# Substitutions in an antibody Fv against a Collinsella DUF4406 protein

The target was a DUF4406 domain-containing protein from Collinsella sp. AF31-11.

Target sequence: MKKAMISQPMAGKTDEEIVEDRERAVAALTAMGYEVVNTYFSDKWYSDEAMKGRGVVQVPLCYLAKSLENMSLCHAAYFVKGWEDARGCRIEHEAAEAYGLEVIHE

Starting Fv, with heavy (HC) and light (LC) chains each numbered sequentially: VH: EVQLVESGGGLVQPGGSLRLSCAASGFTSNFISIHWVRQAPGKGLEWVAYILDKFGWIYYADSVKGRFTISADTSKNTAYLQMNSLRAEDTAVYYCARTFESKKDDGGAFAYWGQGTLVTVSS VL: DIQMTQSPSSLSASVGDRVTITCRASQSISDYLAWYQQKPGKAPKLLIYSASSLESGVPSRFSGSRSGTDFTLTISSLQPEDFATYYCQQYYDYPFVTFGQGTKVEIK

In silico complex, binder last:
């Protein structure tokens, strides 16, 4: 089964909107036949203790690195409306295009 | 009426532990989404931790990583902050805070705050 | 990390004065900035979100603006209830947020 990740803007969104956006993206990708790669997969390398232990200084950048690692597991990346205004989403979009993932726009 | 109420603050010795609670009421969501923000006496606001329990999202400030654990109990509509290995610099009023519930396309700021609970870490 | 540098750290003003407080982001944060008011012994209260949007119930003498990475909170005619400490906060990296160090507005 093909795998996809979700790139969603967080800034300017309430937590209600963040949940709604993610659920809508999951439903769309499931209808297209993708398995959604969940950013909640346990990964000891990105735990708070592990990041502290290896001297991570830029924590948001480290979480972006985890997101890009998850993207490497995927055939497609799904971009929620508003992604153009979010730094992390723009970087993920550039990576998806540059490395030949299927890019899906909401 | 939406409301956030902190509890569990008190006096504790360095190296000790304390658990704070943030009870949420009046919200219509079926998930818990809470930030902890603290303020040392005479100092500014410092973000501490965040949980969104529906997706298991948990994040901490560098200053508390490895010592504090945020969790939630959806059935009680309550978030918790377990504070271990407490230090004098953890002395602060601890607030819980949340973004807007119903404003579309216009969130990310903290619209709701609790009254705060004081944690004093001293010998 | 996005740092928010707030100035001045304190100011003295009289009722009726125009008060301006500034906050500078260490990088572009678009309009993802909030302003809070805090009175002694009380929780912070949201005044402005999205750089310039006034929260419900906040008097119209409060306004916010942005120029590049510089953000301004203005109180057009200071009232007795406005003596408080004011904080800016970025949420561009939400859920990671950063506050400015605060500006105390005192009665002259």
């Amino acid at each position: 089964m093909k795998k996809a990740m979700i790139s969603q803007p967080m800034a300017g969104k309430t937590d209600e909107e963040i949940v709604e956006d993610r659920e809508r993206a999951v439903a769309a990708l499931t209808a297209m036949g993708y398995e959604v790669v969940n950013t909640y997969f346990s990964d000891k390398w990105y735990s708070d203790e592990a990041m502290k232990g290896r001297g991570v200084v830029q924590v948001p950048l480290c979480y972006l690195a985890k997101s890009l690692e998850n993207m490497s597991l995927c055939h497609a990346a799904y971009f929620v409306k508003g992604w153009e205004d979010a730094r992390g989403c723009r970087i993920e979009h550039e990576a998806a295009e540059a490395y030949g993932l299927e890019v899906i726009h909401e | 009426e939406v409301q956030l109420v902190e509890s569990g603050g008190g006096l504790v010795q360095p190296g000790g532990s304390l658990r704070l609670s943030c009870a949420a009421s009046g919200f219509t969501s079926n998930f818990i989404s809470i930030h902890w923000v603290r303020q040392a006496p005479g100092k500014g606001l410092e973000w501490v931790a965040y949980i969104l329990d529906k997706f298991g999202w948990i994040y901490y400030a560098d200053s508390v990583k490895g010592r504090f654990t945020i969790s939630a109990d959806t059935s009680k509509n309550t978030a918790y902050l377990q504070m271990n290995s407490l230090r004098a610099e953890d002395t602060a009023v601890y607030y819980c805070a949340r973004t807007f519930e119903s404003k579309k396309d216009d969130g990310g700021a903290f619209a709701y705050w609790g009254q705060g609970t004081l944690v004093t870490v001293s010998s | 990390d996005i740092q928010m540098t707030q100035s001045p750290s304190s100011l003295s003003a009289s009722v009726g004065d125009r008060v301006t407080i500034t906050c500078r982001a260490s990088q572009s944060i678009s309009d993802y900035l909030a302003w809070y008011q805090q009175k002694p012994g009380k929780a912070p209260k949201l005044l402005i979100y999205s750089a310039s949007s006034l929260e419900s119930g906040v008097p119209s003498r409060f306004s916010g603006s942005r120029s590049g990475t510089d953000f301004t909170l203005t109180i057009s005619s200071l009232q007795p209830e406005d003596f408080a400490t004011y904080y800016c906060q970025q949420y561009y990296d939400y859920p990671f947020v950063t506050f400015g160090q605060g500006t105390k507005v005192e009665i002259k």

All structures and binding outcomes here were computed predictions, and none was measured in an experiment.

## 1. LC F96->H

Relative to the starting design, the first lead, LC F96->H seemed to leave predicted complex formation unaffected. In CDR-L3, the phenylalanine had packed against target V59, P60 and Y63. The smaller, more polar histidine kept only Y63, suggesting that the other two contacts were dispensable. The substitution was not kept.

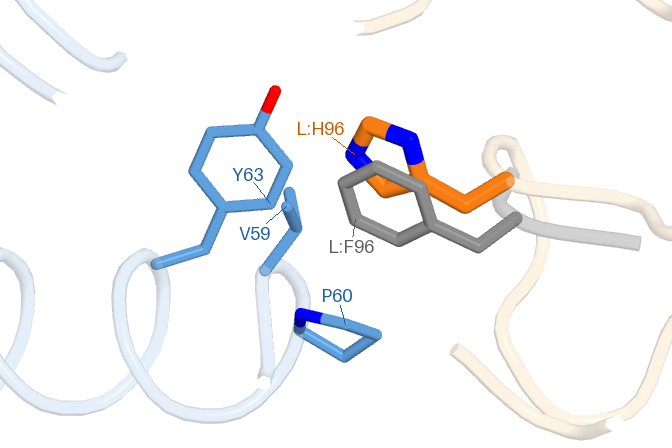
LC F96->H, with the old side chain in gray, the new one in orange, and target V59, P60 and Y63 in blue. In every panel, a dashed line is a polar contact in that particular model; the text follows the consensus of the predictions, so the two can differ.

## 2. HC K54->S/LC D93->Y

HC K54->S/LC D93->Y, compared with the current lead, was predicted to reduce affinity greatly. HC K54 in CDR-H2 had packed on target V19 and formed a salt bridge with E23, while LC D93 in CDR-L3 had paired with target R87. The variant had no reliable pose. Removing both charge pairs was a plausible cause, though their shares could not be separated.

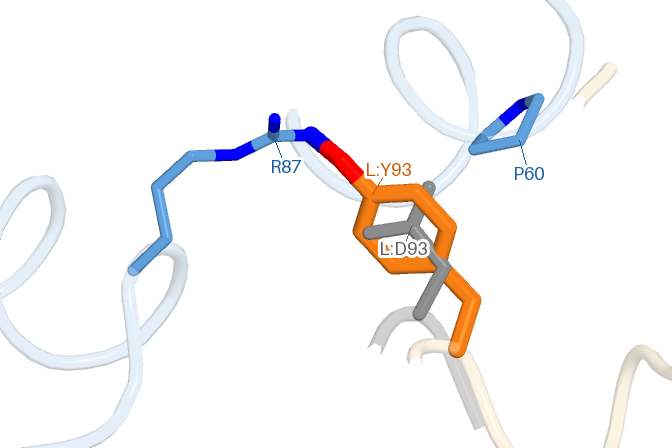
LC D93->Y beside target P60 and R87.

## 3. LC Y94->G

After LC Y94->G, predicted affinity was about the same. This CDR-L3 tyrosine had packed on target M10 and I18 and hydrogen-bonded to D15, whereas glycine made no lasting contact. New CDR-H3 contacts, from HC T99 to target T14 and HC G108 to target G12, may have compensated. The current lead stayed.

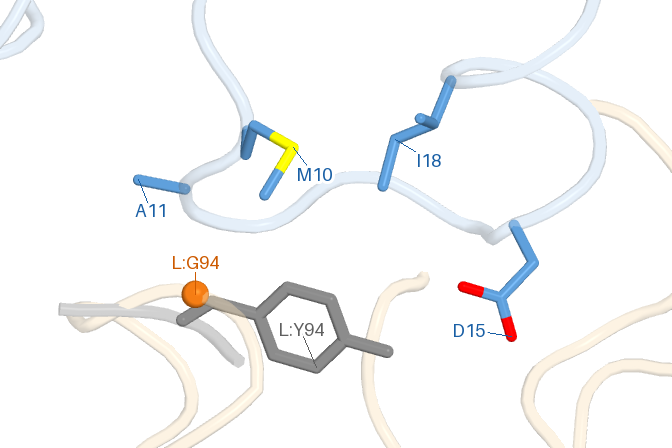
LC Y94->G near target M10, A11, D15 and I18.

## 4. HC S33->D

The HC S33->D variant seemed, in the model, to bind far less strongly than the current lead. The CDR-H1 serine had packed against target D15 and hydrogen-bonded to it. With aspartate, no pose could be assigned confidently. Replacing a hydroxyl with a carboxylate probably turned a favorable pairing into repulsion.

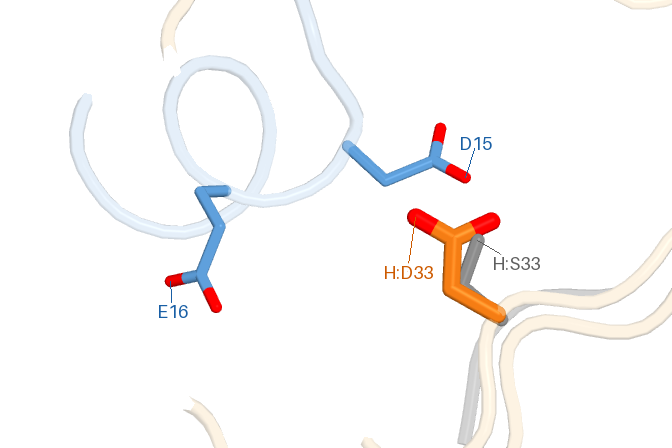
HC S33->D, overlaid on the earlier design's pose, beside target D15 and E16.

## 5. HC D105->S

For the HC D105->S variant, predicted affinity stayed level with the current lead. The CDR-H3 aspartate had made a backbone hydrogen bond with target E17 while placing a like charge near it. Serine gave up both and only grazed target G12, so the loss and the relief may have cancelled. It was not adopted.

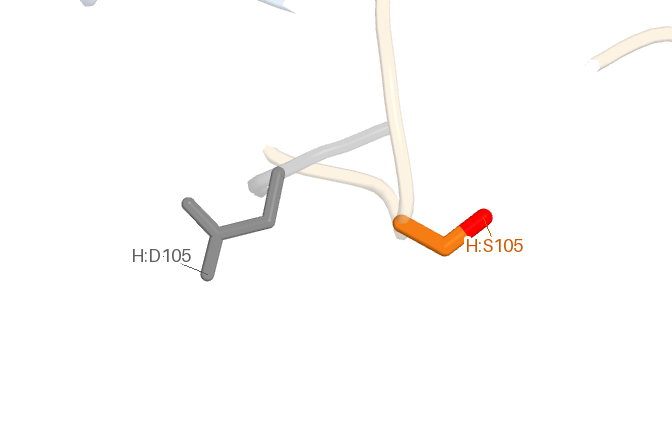
HC D105->S, with the old binder overlaid on the new pose and no target residue close enough to draw.

## 6. LC Y32->R/LC Y92->H

Relative to the current lead, LC Y32->R/LC Y92->H seemed to disfavor complex formation in the model. LC Y32 in CDR-L1 had covered target A11 and G12, but arginine kept only A11. LC Y92 in CDR-L3 had packed on target R87, whereas histidine merely brushed A11. Poorer coverage of this target loop may have mattered, but neither substitution was tested alone.

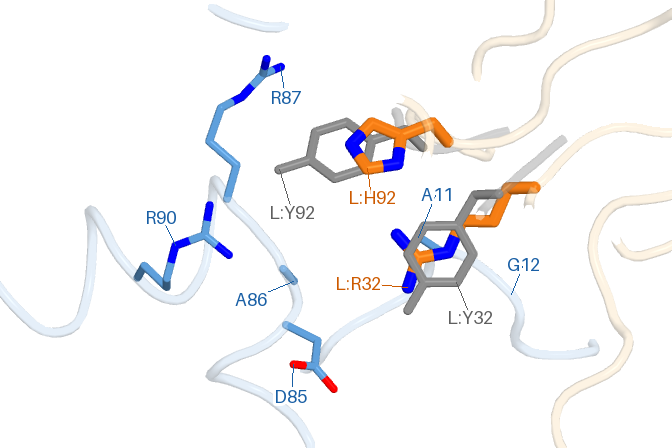
LC Y32->R/LC Y92->H near target A11, G12, R87 and R90.

## 7. HC F55->M/LC Y94->N

HC F55->M/LC Y94->N was predicted to reduce affinity compared with the current lead, and gave no dependable pose. HC F55 in CDR-H2 had packed on target V19 and R22, with a backbone hydrogen bond to Y40. LC Y94 had contacted target M10, D15 and I18. Since glycine was tolerated at LC 94, suspicion fell on losing the HC F55 ring, although the asparagine could have carried its own cost.

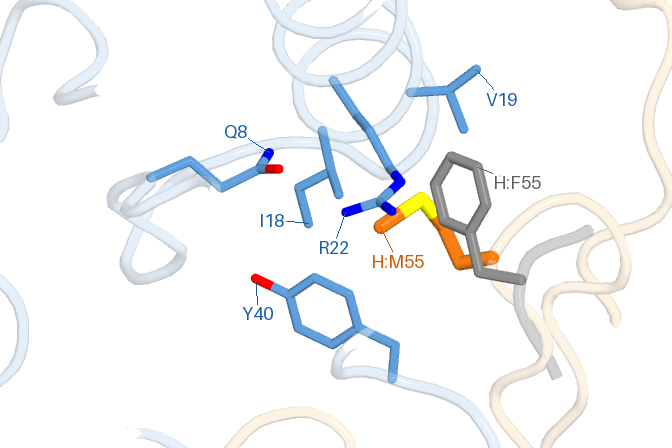
HC F55->M among target I18, V19, R22 and Y40.

## 8. HC S29->D

After HC S29->D, modelled affinity was essentially unchanged. The CDR-H1 serine had hardly touched target E16, and aspartate put a like charge near it. Such repulsion was perhaps easier to accommodate at this peripheral position than at HC 33. The current lead was retained.

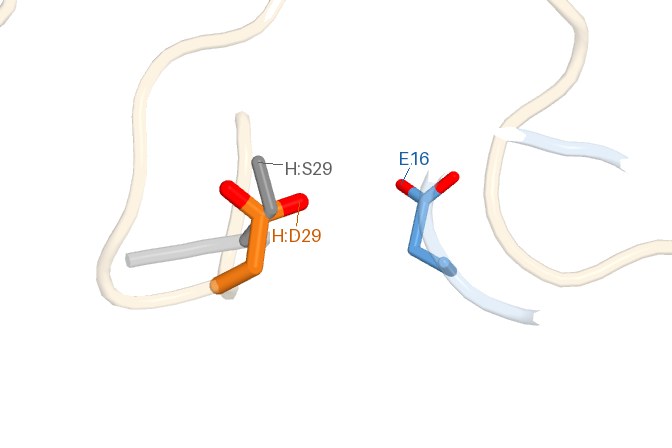
HC S29->D beside target E16.

## 9. HC W57->L

The HC W57->L variant was predicted to bind much less strongly than the current lead. The CDR-H2 tryptophan had spanned target M10, I18 and R22, linking a loop to the adjoining helix. The leucine variant could not be placed with confidence. Leucine is also hydrophobic, so the size and flat face of the indole were probably what this site needed.

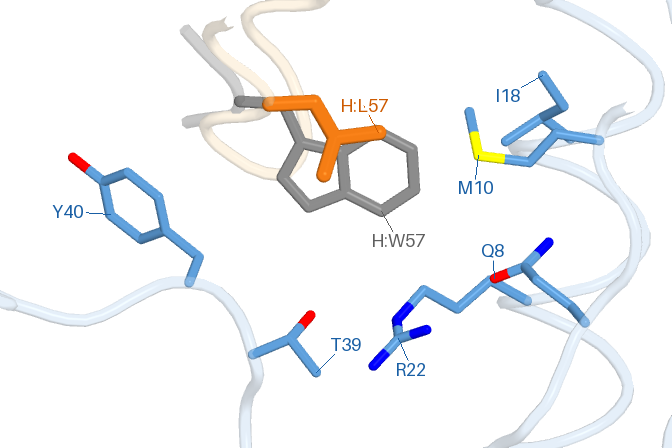
HC W57->L among target M10, I18, R22 and Y40.

## 10. HC F55->Y/HC Y59->E

For the HC F55->Y/HC Y59->E variant, predicted affinity fell below the current lead's. In CDR-H2, HC F55 had lain against target V19 and R22, and HC Y59 against target Y63. No trustworthy pose emerged. The added hydroxyl may have fitted poorly, or glutamate may have been a poor replacement for an aromatic ring on this acid-rich target.

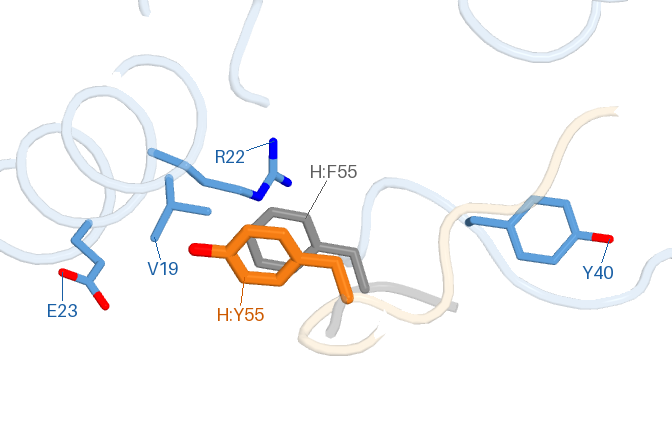
HC F55->Y near target V19, R22, E23 and Y40.

## 11. HC K104->R

Relative to the current lead, HC K104->R seemed to leave modelled complex formation unaffected. The CDR-H3 lysine had only skimmed target E17, and arginine made similarly faint contacts with target G12, T14 and E17. The swap conserved the charge, added no firm interaction and was not carried forward.

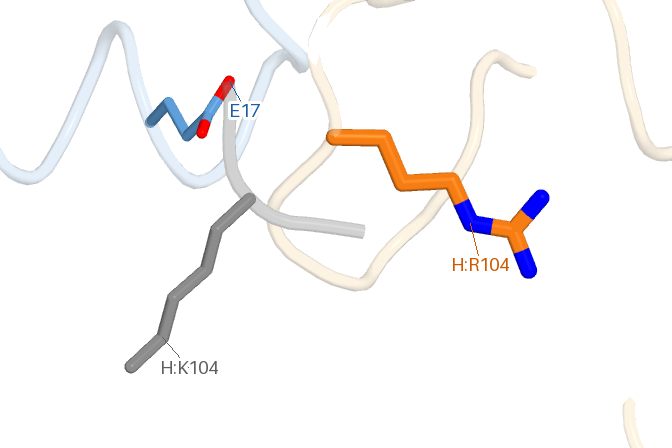
HC K104->R near target E17.

## 12. HC E101->T/LC Y92->M

HC E101->T/LC Y92->M, compared with the current lead, was predicted to enhance affinity. HC E101 in CDR-H3 had pressed against the like-charged target E16, whereas neutral threonine scarcely touched it. LC M92 gave up the tyrosine's packing on target R87 and only brushed A11. Elsewhere, HC S29 gained a hydrogen bond to target E16, while HC T99 and HC G107 lost theirs to the target backbone.

Relief of repulsion was a plausible explanation, but neither substitution was isolated. Both were carried forward in the new lead.

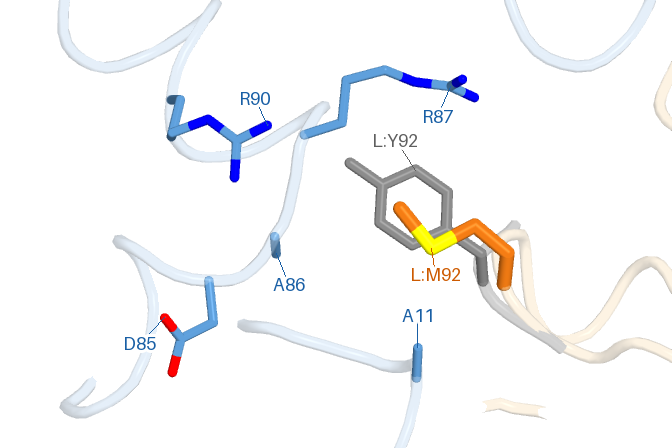
LC Y92->M near target A11, D85, R87 and R90.

## 13. HC S33->I/HC Y59->L

After HC S33->I/HC Y59->L, predicted affinity was lower than the current lead's. Isoleucine still packed on target D15 but could not supply the serine's hydrogen bond, and HC F31 and HC L52 lost their packing on that residue. HC L59 kept the tyrosine's contacts with target F41 and Y63. This pointed tentatively to disruption around target D15, even though HC T99 gained hydrogen bonds there.

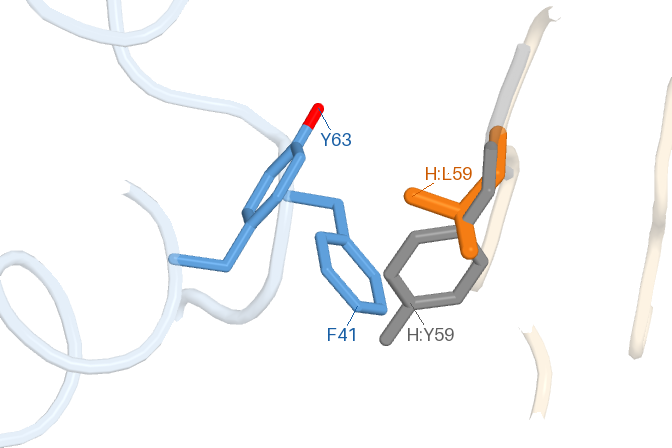
HC Y59->L beside target F41 and Y63.

## 14. HC S102->G

The HC S102->G variant seemed, by prediction, to bind more strongly than the current lead. The CDR-H3 serine had made only glancing contact with target T14, whereas glycine formed backbone hydrogen bonds with target T14 and E16. HC K103 also gained packing on target E17, and HC G107 recovered its backbone bond to target G12. Glycine's conformational freedom probably let the loop settle against the start of the target helix. This variant became the current lead.

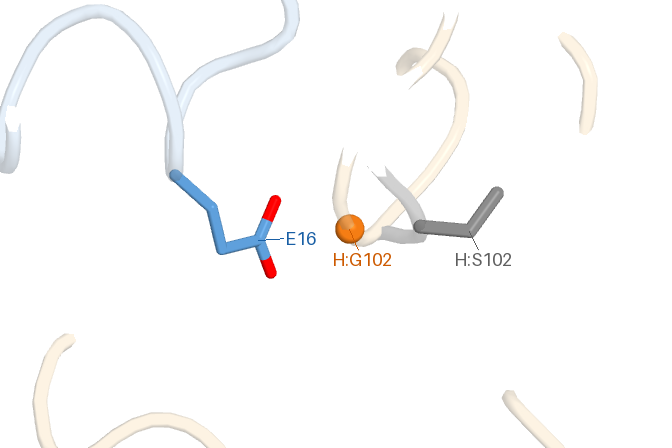
HC S102->G beside target E16.

## 15. HC I58->T/HC G102->S

For the HC I58->T/HC G102->S variant, predicted affinity dropped relative to the current lead. HC I58 in CDR-H2 had made no steady contact, and threonine only grazed target Y63. Restoring serine at HC 102 removed the backbone bonds to target T14 and E16, and HC K104 lost its backbone bond to target E17. This mirrored variant 14, making the reversion the likelier cause.

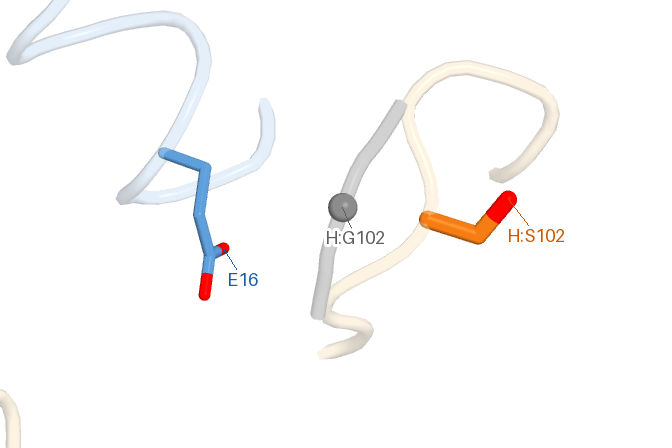
HC G102->S beside target E16.

## 16. HC L52->G

Relative to the current lead, HC L52->G seemed to strongly disfavor predicted complex formation. The CDR-H2 leucine had packed on target D15 and V19, one helical turn apart. The glycine variant yielded no reliable pose. Deleting the side chain probably left a gap against the helix and may also have loosened the binder's loop.

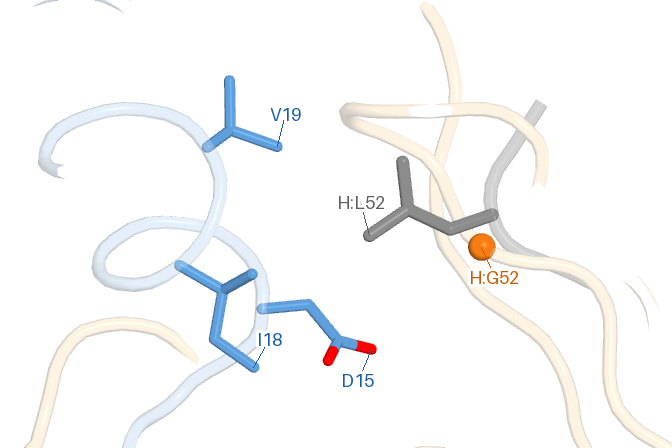
HC L52->G, overlaid on the earlier design's pose, near target D15, I18 and V19.

## The final design and the target's preferences

The best design was variant 14, which carried HC E101->T/HC S102->G/LC Y92->M. It was predicted to bind far better than the starting Fv, with moderate confidence in the modelled interface.

Final sequence: VH: EVQLVESGGGLVQPGGSLRLSCAASGFTSNFISIHWVRQAPGKGLEWVAYILDKFGWIYYADSVKGRFTISADTSKNTAYLQMNSLRAEDTAVYYCARTFTGKKDDGGAFAYWGQGTLVTVSS VL: DIQMTQSPSSLSASVGDRVTITCRASQSISDYLAWYQQKPGKAPKLLIYSASSLESGVPSRFSGSRSGTDFTLTISSLQPEDFATYYCQQYMDYPFVTFGQGTKVEIK

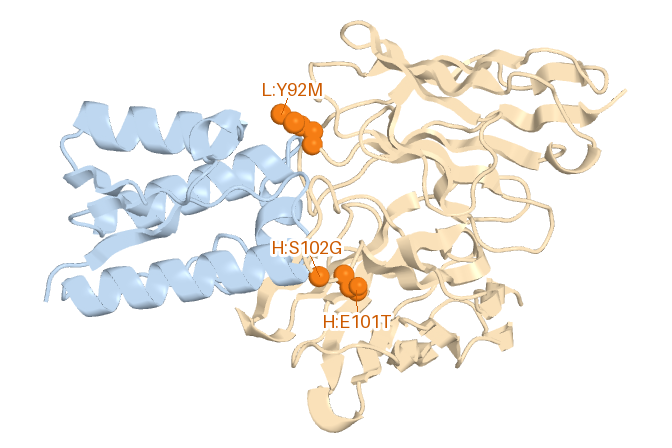
The final complex, with the target in pale blue, the binder in pale orange and the side chains changed from the start as orange spheres.

The predictions favored a binder built around the target helix from D15 to E23 and the loop before it. Single substitutions gave the clearest support to a large aromatic at HC 57 over target M10, I18 and R22, a hydrophobic side chain at HC 52 against target D15 and V19, and a small hydrogen-bonding residue at HC 33 facing target D15. Glycine at HC 102 was favored, apparently for backbone bonding to target T14 and E16.

Paired substitutions gave weaker support to phenylalanine at HC 55, tyrosines at HC 59 and LC 32, a neutral residue at HC 101, and the salt bridges from HC K54 to target E23 and LC D93 to target R87. In the final model, HC R98 and HC K103 also paired with target E16 and E20, though neither position was varied.

HC 29, 104 and 105 and LC 94 and 96 each tolerated the single substitution tried. The predictions argued chiefly against placing an acid next to target D15 and against shrinking the hydrophobic CDR-H2 side chains that covered the helix.